User: The target is the ATP-binding subunit of a bacterial leucine/isoleucine/valine transporter: MLKLENVVAGYGRTRILNGVSMNVPSGGLVALLGGNGTGKSTTLKSIVGLVAVQQGQVELNGNAINAVPAEERVAHGLSLVPQGKEVFSAMSVEENLLMGAFHRRRDRKMIAEDLEGIYGRFRRLKERRRVDAGLLSGGERQMLSIGRSLMARPSVLLLDEPSAALAPRVVEEIAEAILNLRSLGLTLLLVEQNVGMALDIADYIYVIRGGRIAYEREVGSGIAMEELQEFYLGAERH

The starting nanobody is: DVQLQASGGGSVQAGGSLRLSCVASQNISSFLPVGWYRQVPGSQRERVALIIFELILYAGSVEGRFTISRDNAKNSIYLQMNNLKPEDSAVYYCRAASGEQYWGQGTQVTVSS

Structure prediction before any mutation:
């Protein structure tokens, strides 16, 4: 279980998060929605230790992790799929995947087994496993970025706008792939601007605005796009 | 900026052995992928062996006969080739990859029947 309690964070003197509280239950898929500049990426970066938490705390399985250095949080089971679909362009697809297991690199047999598991989930990556990653399409790069993060054997996977700059058909493929990761027992936090995608796959949603949670609701309780637009656009409901 | 110099090729009879060497002009991180590839004229270059971290992968056609290794103190990558067959005849290239690809110039291996 991942939990944020009154998290205040930012860059130097600039405060971006102004007391963010949210829960991500074990095995759940939670979406954090918001527009640009609302604190979505800063929330993920605070969880992985790339942005210092100035007040409040980040808890993983009941233990505060604020003092854990960023490079050690991967060993606690936190893995981030960053925005931008960054890959090692001069390395093959297979080499990119193997780089994801760096922190556990002594586990040769298990790494080989995990690679085969990734290929079973992402058939397109297997077909292209010898191709340099720089030759992949945007959708293929996004799949590779997800697969590489899974090679770290996370318990919590954080995804930073995985649908960004992708055609609608490719967004549907990415959404399905993310949803299917639940069969691995993963806890998933999805940061998105794409409301439709979030409603299709998430169990619970939060809307962040001005560095604060403005709205939250369980999905499947009759949420309408119109209701979310009011909170997204700052319409008064409170 | 990294130069790779491959050597150790030559002519040998079937069943023989050769040891290829590849020396880098500067330190290569022990964590970055390094490997050997081979190419027969008119064909695509194929991967023979790869080291990434402590993981080693071989092409099926050479498994059990070839051994890749690295010596980080000498900035060197080796390929020990045993029980050579005529179909192993090719130009062998070493490779290191990170943000960019670096290739050796190649060394010819010729195995006569």
């Amino acid at each position: 279980m991942l939990k944020l309690e009154n998290v205040v964070a930012g860059y130097g003197r600039t405060r971006i998060l102004n007391g963010v509280s949210m829960n991500v239950p074990s095995g759940g898929l939670v979406a954090l929605l918001g527009g640009n500049g609302t604190g979505k990426s800063t929330t993920l970066k605070s969880i992985v230790g790339l942005v210092a938490v100035q007040q409040g705390q980040v808890e993983l399985n009941g233990n505060a992790i604020n003092a854990v250095p960023a490079e050690e949080r991967v060993a606690h089971g936190l893995s981030l799929v960053p925005q931008g679909k960054e890959v090692f362009s001069a390395m093959s697809v297979e080499e990119n995947l193997l780089m994801g297991a760096f922190h556990r690199r002594r586990d040769r047999k298990m790494i080989a087994e995990d690679l085969e598991g990734i290929y079973g989930r992402f058939r397109r990556l297997k077909e292209r496993r010898r191709v340099d990653a720089g030759l992949l399409s945007g959708g293929e790069r996004q799949m590779l970025s997800i697969g590489r993060s899974l090679m770290a054997r996370p318990s919590v996977l954080l995804l930073d706008e995985p649908s960004a700059a992708l055609a609608p058909r490719v967004v549907e493929e990415i959404a399905e792939a993310i949803l299917n990761l639940r069969s691995l027992g993963l806890t998933l936090l999805l940061v998105e601007q794409n409301v439709g995608m979030a409603l299709d796959i998430a169990d619970y949603i939060y809307v962040i605005r001005g560095g604060r949670i403005a709205y939250e609701r369980e999905v499947g309780s009759g949420i309408a796009m119109e209701e979310l637009q009011e909170f997204y656009l700052g319409a008064e409901r409170h | 900026d990294v130069q790779l110099q491959a050597s150790g090729g030559g002519s040998v009879q079937a069943g023989g052995s050769l040891r290829l060497s590849c020396v880098a002009s500067q330190n290569i991180s022990s964590f970055l992928p390094v490997g050997w590839y081979r190419q027969v004229p008119g064909s695509q270059r194929e991967r023979v062996a790869l080291i990434i971290f402590e993981l080693i992968l071989y092409a099926g056609s050479v498994e059990g006969r070839f051994t890749i290794s690295r010596d980080n103190a000498k900035n060197s990558i080796y390929l020990q080739m045993n029980n050579l067959k005529p179909e192993d005849s090719a130009v062998y290239y070493c490779r290191a990859a990170s943000g960019e690809q670096y290739w050796g110039q190649g060394t010819q291996v010729t195995v006569s029947s």

How does it sit?

Reply: With each chain numbered sequentially, the binder's CDR2 residues Ile52, Phe53 and Leu55 gather around Leu98 on a target helix. In CDR1, Phe31 meets target Phe102, and Pro33 meets Met91 and Glu95. Binder Arg47 and Arg95 form salt bridges with target Glu94 and Glu95, respectively. All structures and binding effects here are computed and await experimental testing.

User: What does P33M do in the binder?

Reply: It is predicted to diminish binding. Pro33 rests against target Met91 and Glu95, whereas the mutant has no reliable pose. A long, flexible methionine may fit poorly where a compact ring sits.

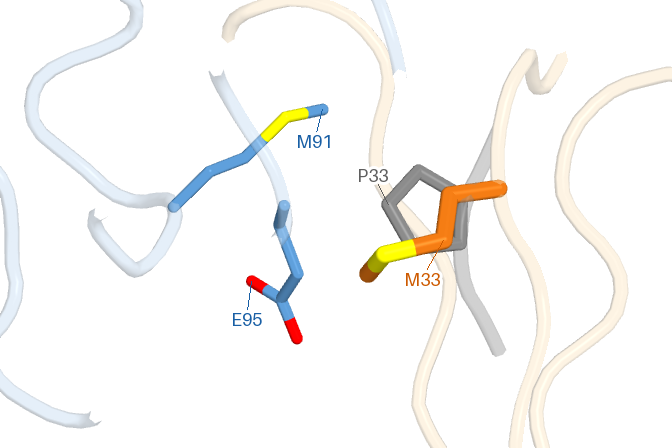
P33M beside target Met91 and Glu95, with the old side chain gray, the new one orange and target residues blue. These views use one predicted model apiece and draw its polar contacts as dashes; the text goes by what most predictions agree on, which may be fewer bonds.

User: And L50P?

Reply: This substitution is predicted to impair binding. Leu50, in CDR2, lies against target Glu95, and with proline no dependable placement emerges. Proline lacks a backbone NH and may distort the strand leading into the loop.

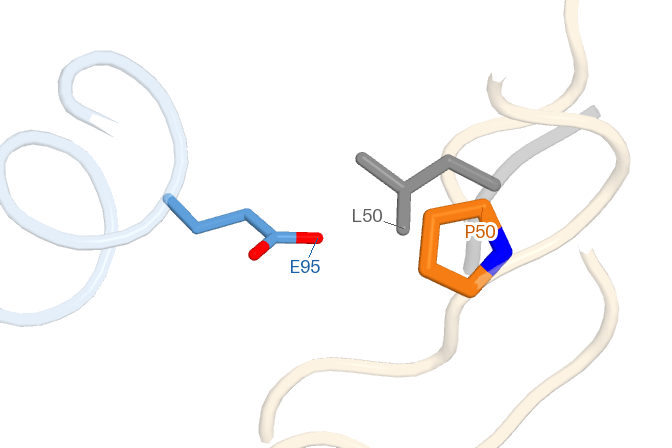
L50P with target Glu95.

User: What about I52S?

Reply: Binding is predicted to diminish. Ile52 nestles against target Leu98 and Met99, while the serine mutant finds no convincing pose. A small polar group probably covers these greasy side chains poorly.

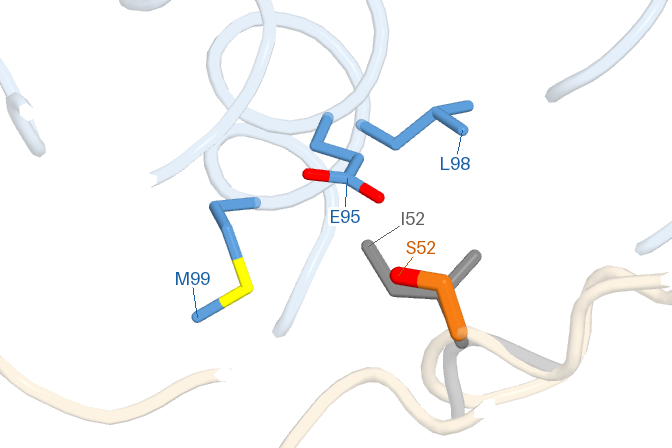
I52S overlaid on the reference pose, with target Glu95, Leu98 and Met99.

User: How does F53Y fare?

Reply: It is predicted to boost binding greatly, and this mutant replaces the starting design as the reference. Phe53 contacts target Leu98, Met99, Phe102 and Arg105. Tyrosine keeps these apart from Met99, reaches Ile111 and hydrogen-bonds to the Leu98 backbone. Its hydroxyl plausibly anchors a ring already suited to the site.

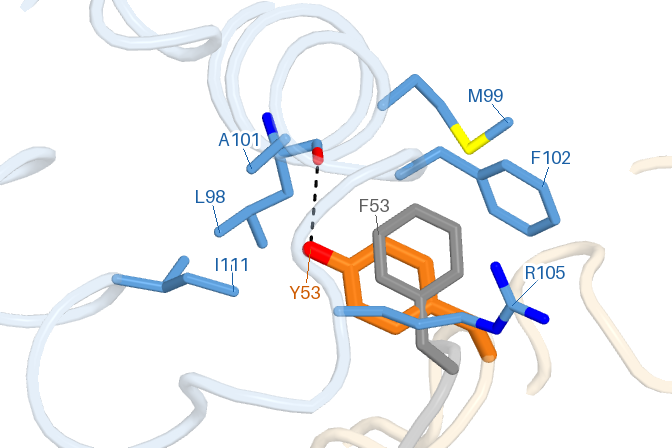
F53Y among target Leu98, Met99, Ala101, Phe102, Arg105 and Ile111.

User: With Tyr53 in place, what does I52F do?

Reply: It is predicted to impair binding severely. Ile52 now touches target Glu95 as well as Leu98 and Met99, but phenylalanine leaves the pose uncertain. Taken with serine, this suggests a need for a hydrophobic side chain of moderate size.

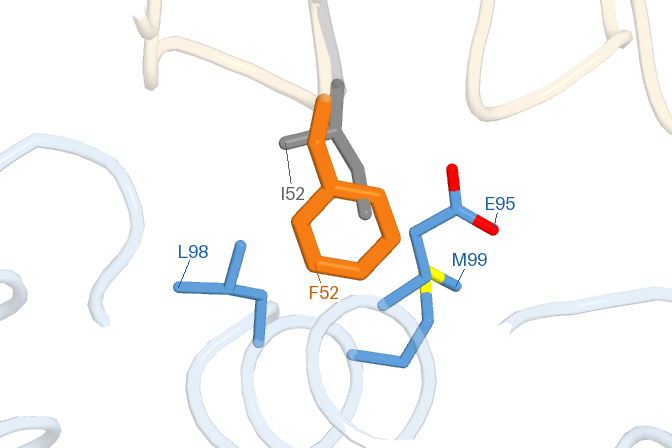
I52F overlaid on the reference pose, with target Glu95, Leu98 and Met99.

User: And E54W?

Reply: The substitution is predicted to diminish binding sharply. Glu54, in CDR2, leans on target Arg108 and makes a backbone hydrogen bond with it; the mutant cannot be placed reliably. An acid probably suits this arginine-rich stretch better than a bulky, neutral ring.

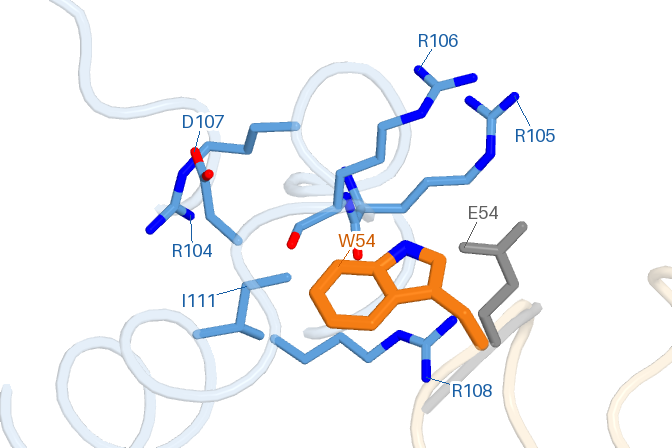
E54W overlaid on the reference pose, near target Arg104, Arg105, Arg106 and Arg108.

User: What happens with Y53T?

Reply: Binding is predicted to be heavily impaired. Tyr53's packing and its hydrogen bond to target Leu98 give way to an uncertain pose. Threonine also has a hydroxyl, but is probably too short to reach that backbone or fill the ring's space.

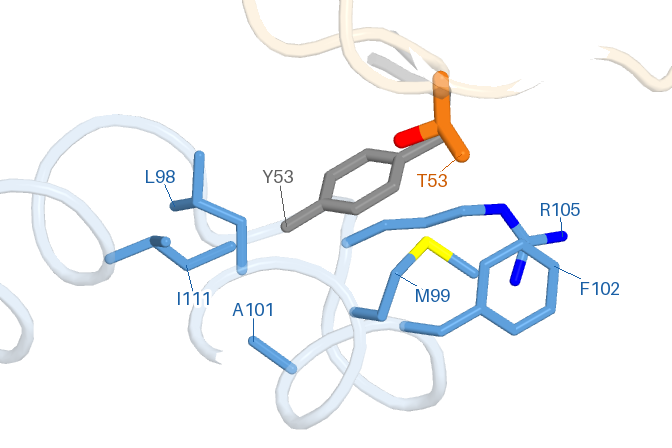
Y53T overlaid on the reference pose, with target Leu98, Phe102, Arg105 and Ile111.

User: What about A97P in CDR3?

Reply: It is predicted to diminish binding greatly. Ala97 has no consistent target contact, so lost contacts cannot explain why the mutant lacks a trustworthy pose. Proline may force an unsuitable loop shape.

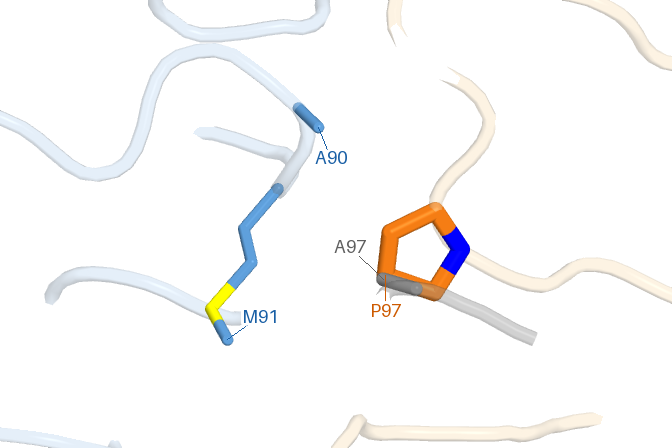
A97P near target Ala90 and Met91.

User: And A97V?

Reply: Valine is predicted to improve binding, and joins Tyr53 in the reference. Where alanine makes no lasting contact, it grazes target Ala90 and Met91. A little extra hydrophobic surface may help, though the contact is light.

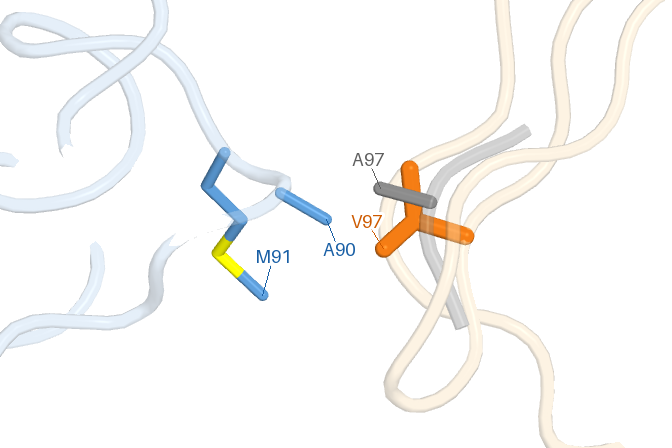
A97V near target Ala90 and Met91.

User: What does F31I do?

Reply: It is predicted to boost binding, so Ile31 is carried forward too. In the reference, Phe31 no longer holds its starting contact with target Phe102, whereas isoleucine settles against that ring. The smaller, branched side chain may fit there more easily.

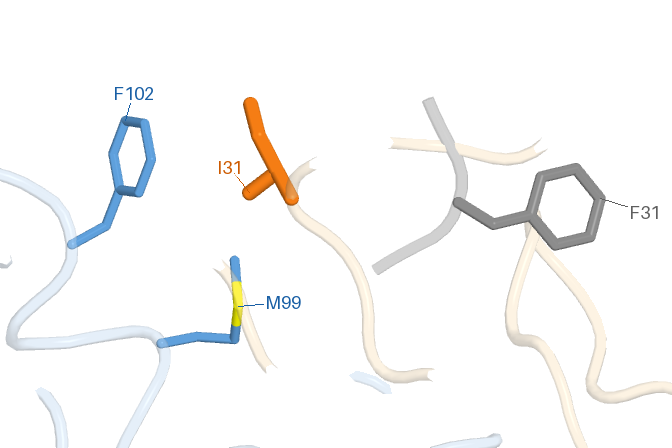
F31I with target Met99 and Phe102, the earlier binder overlaid on the new pose.

User: How about L55I?

Reply: Binding is predicted to stay about the same, and the reference keeps leucine. Leu55 contacts target Leu98 and Arg108; isoleucine retains Arg108 and trades Leu98 for Ile111. The two hydrophobic contacts seem comparable.

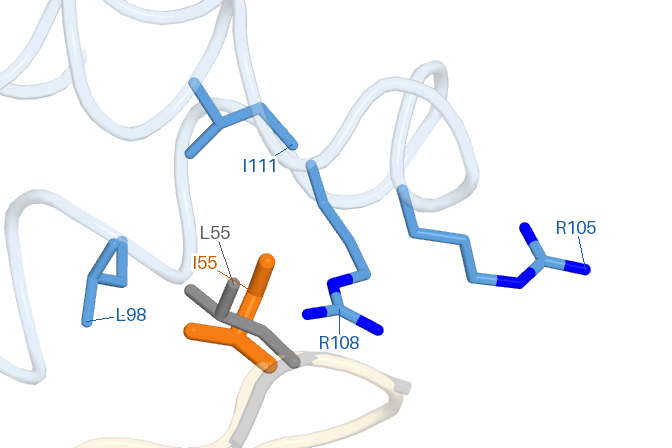
L55I among target Leu98, Arg105, Arg108 and Ile111.

User: And L57P?

Reply: This one is predicted to impair binding markedly. Leu57 only brushes target Glu94 and Leu98, and proline loses even that. Binder Leu32 also parts from target Met99, and Leu55 from Leu98, suggesting that an altered CDR2 backbone unsettles nearby packing.

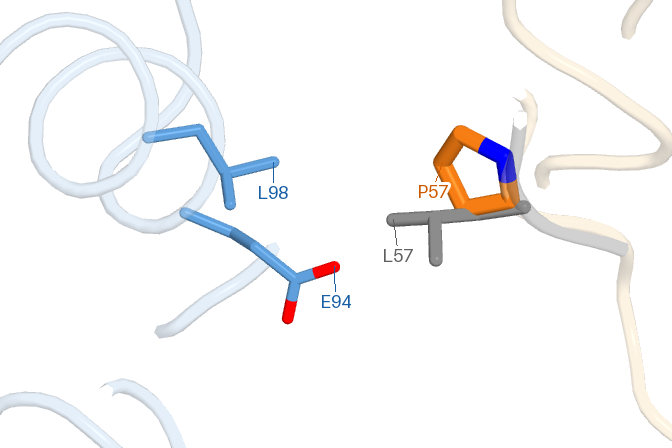
L57P with target Glu94 and Leu98.

User: What does P33L do?

Reply: Leucine is predicted to diminish binding substantially. Like proline, it touches target Met91 and Glu95, but binder Ile31 loses Phe102. Considering methionine too, proline's compact, rigid ring may be what positions CDR1.

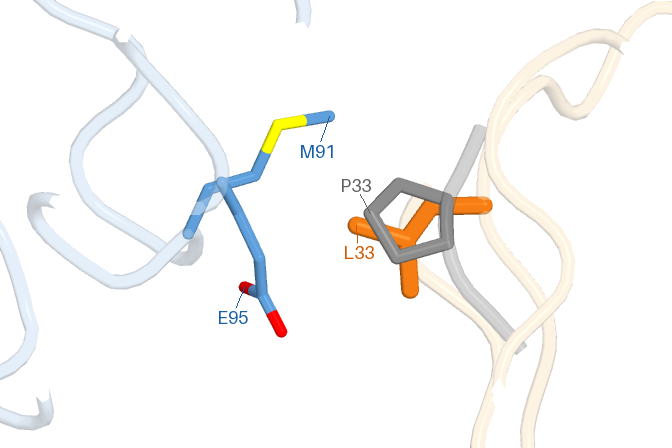
P33L with target Met91 and Glu95.

User: And V97K?

Reply: Binding is predicted to be strongly impaired. Val97 sits against target Met91 in the current reference, while the lysine mutant has no credible pose. A long, charged side chain probably suits this nonpolar spot poorly.

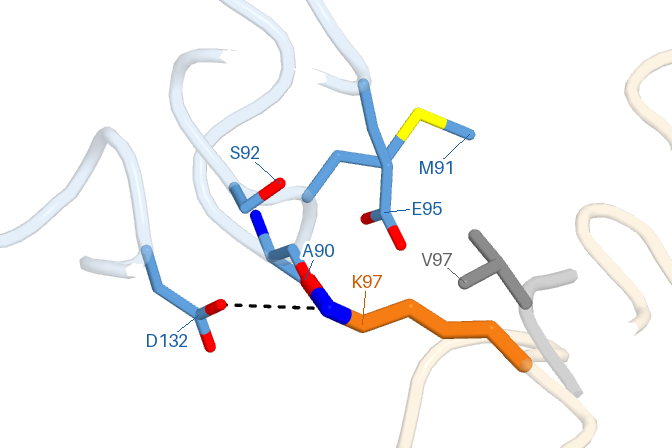
V97K near target Ala90, Met91, Ser92, Glu95 and Asp132.

User: What about R95Y?

Reply: It is predicted to diminish binding steeply. Binder Arg95, in CDR3, pairs with target Glu95 and hydrogen-bonds to the Ala90 backbone. Tyrosine instead lies against Ala90 and Met91, and the binder shifts. Its Tyr37 gains packing and a backbone hydrogen bond at target Ala90, and Pro33 trades Glu95 for Met99, but Leu32 loses Met99 and Arg47 loses Glu94. The new contacts apparently cannot replace both salt bridges.

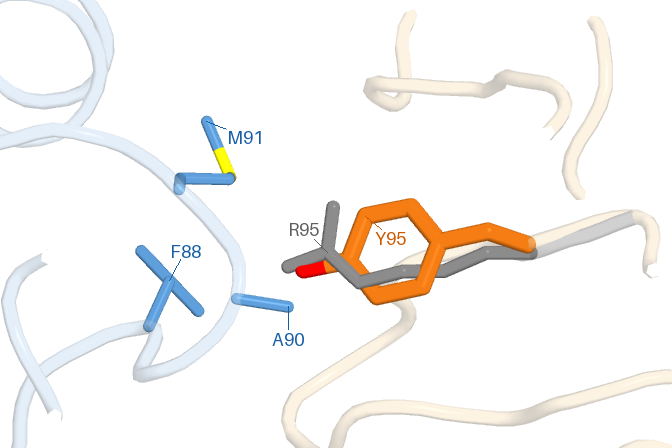
R95Y with target Phe88, Ala90 and Met91, the earlier binder overlaid on the new pose.

User: Which design is best overall?

Reply: The one combining F31I, F53Y and A97V is predicted to improve binding greatly over the start, with a confidently modelled interface: DVQLQASGGGSVQAGGSLRLSCVASQNISSILPVGWYRQVPGSQRERVALIIYELILYAGSVEGRFTISRDNAKNSIYLQMNNLKPEDSAVYYCRAVSGEQYWGQGTQVTVSS

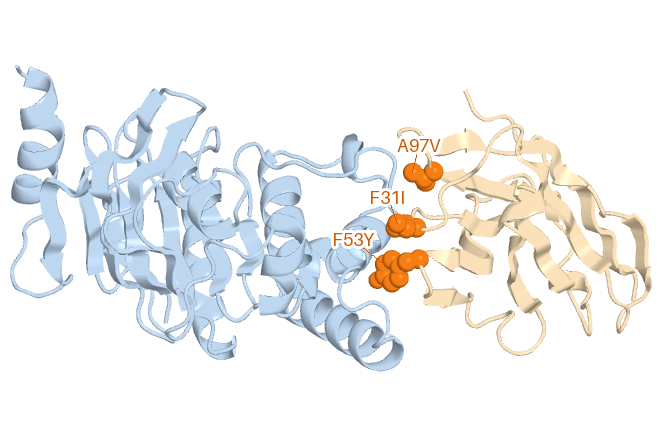
The final complex, with the target pale blue, the binder pale orange and the substituted side chains as orange spheres.

User: So what does this target want from a binder?

Reply: The predictions favor close hydrophobic packing around target Met91, Leu98, Met99 and Phe102. On the binder, that means tyrosine at 53, which also hydrogen-bonds to the Leu98 backbone, isoleucine at 31 and 52, proline at 33 and valine at 97. Leu32 adds packing, and 55 accepts leucine or isoleucine.

They also favor complementary charges. In the final model, binder Arg95 pairs with target Glu95 and binder Glu54 with target Arg105. Framework Arg47 pairs with Glu94 despite the nearby like charge of target Arg130, and binder Gln101 hydrogen-bonds to Asp132, though neither position is varied here.

They disfavor proline at 50, 57 or 97, longer side chains at 33, serine or phenylalanine at 52, threonine at 53, lysine at 97, and aromatic rings in place of the charges at 54 and 95.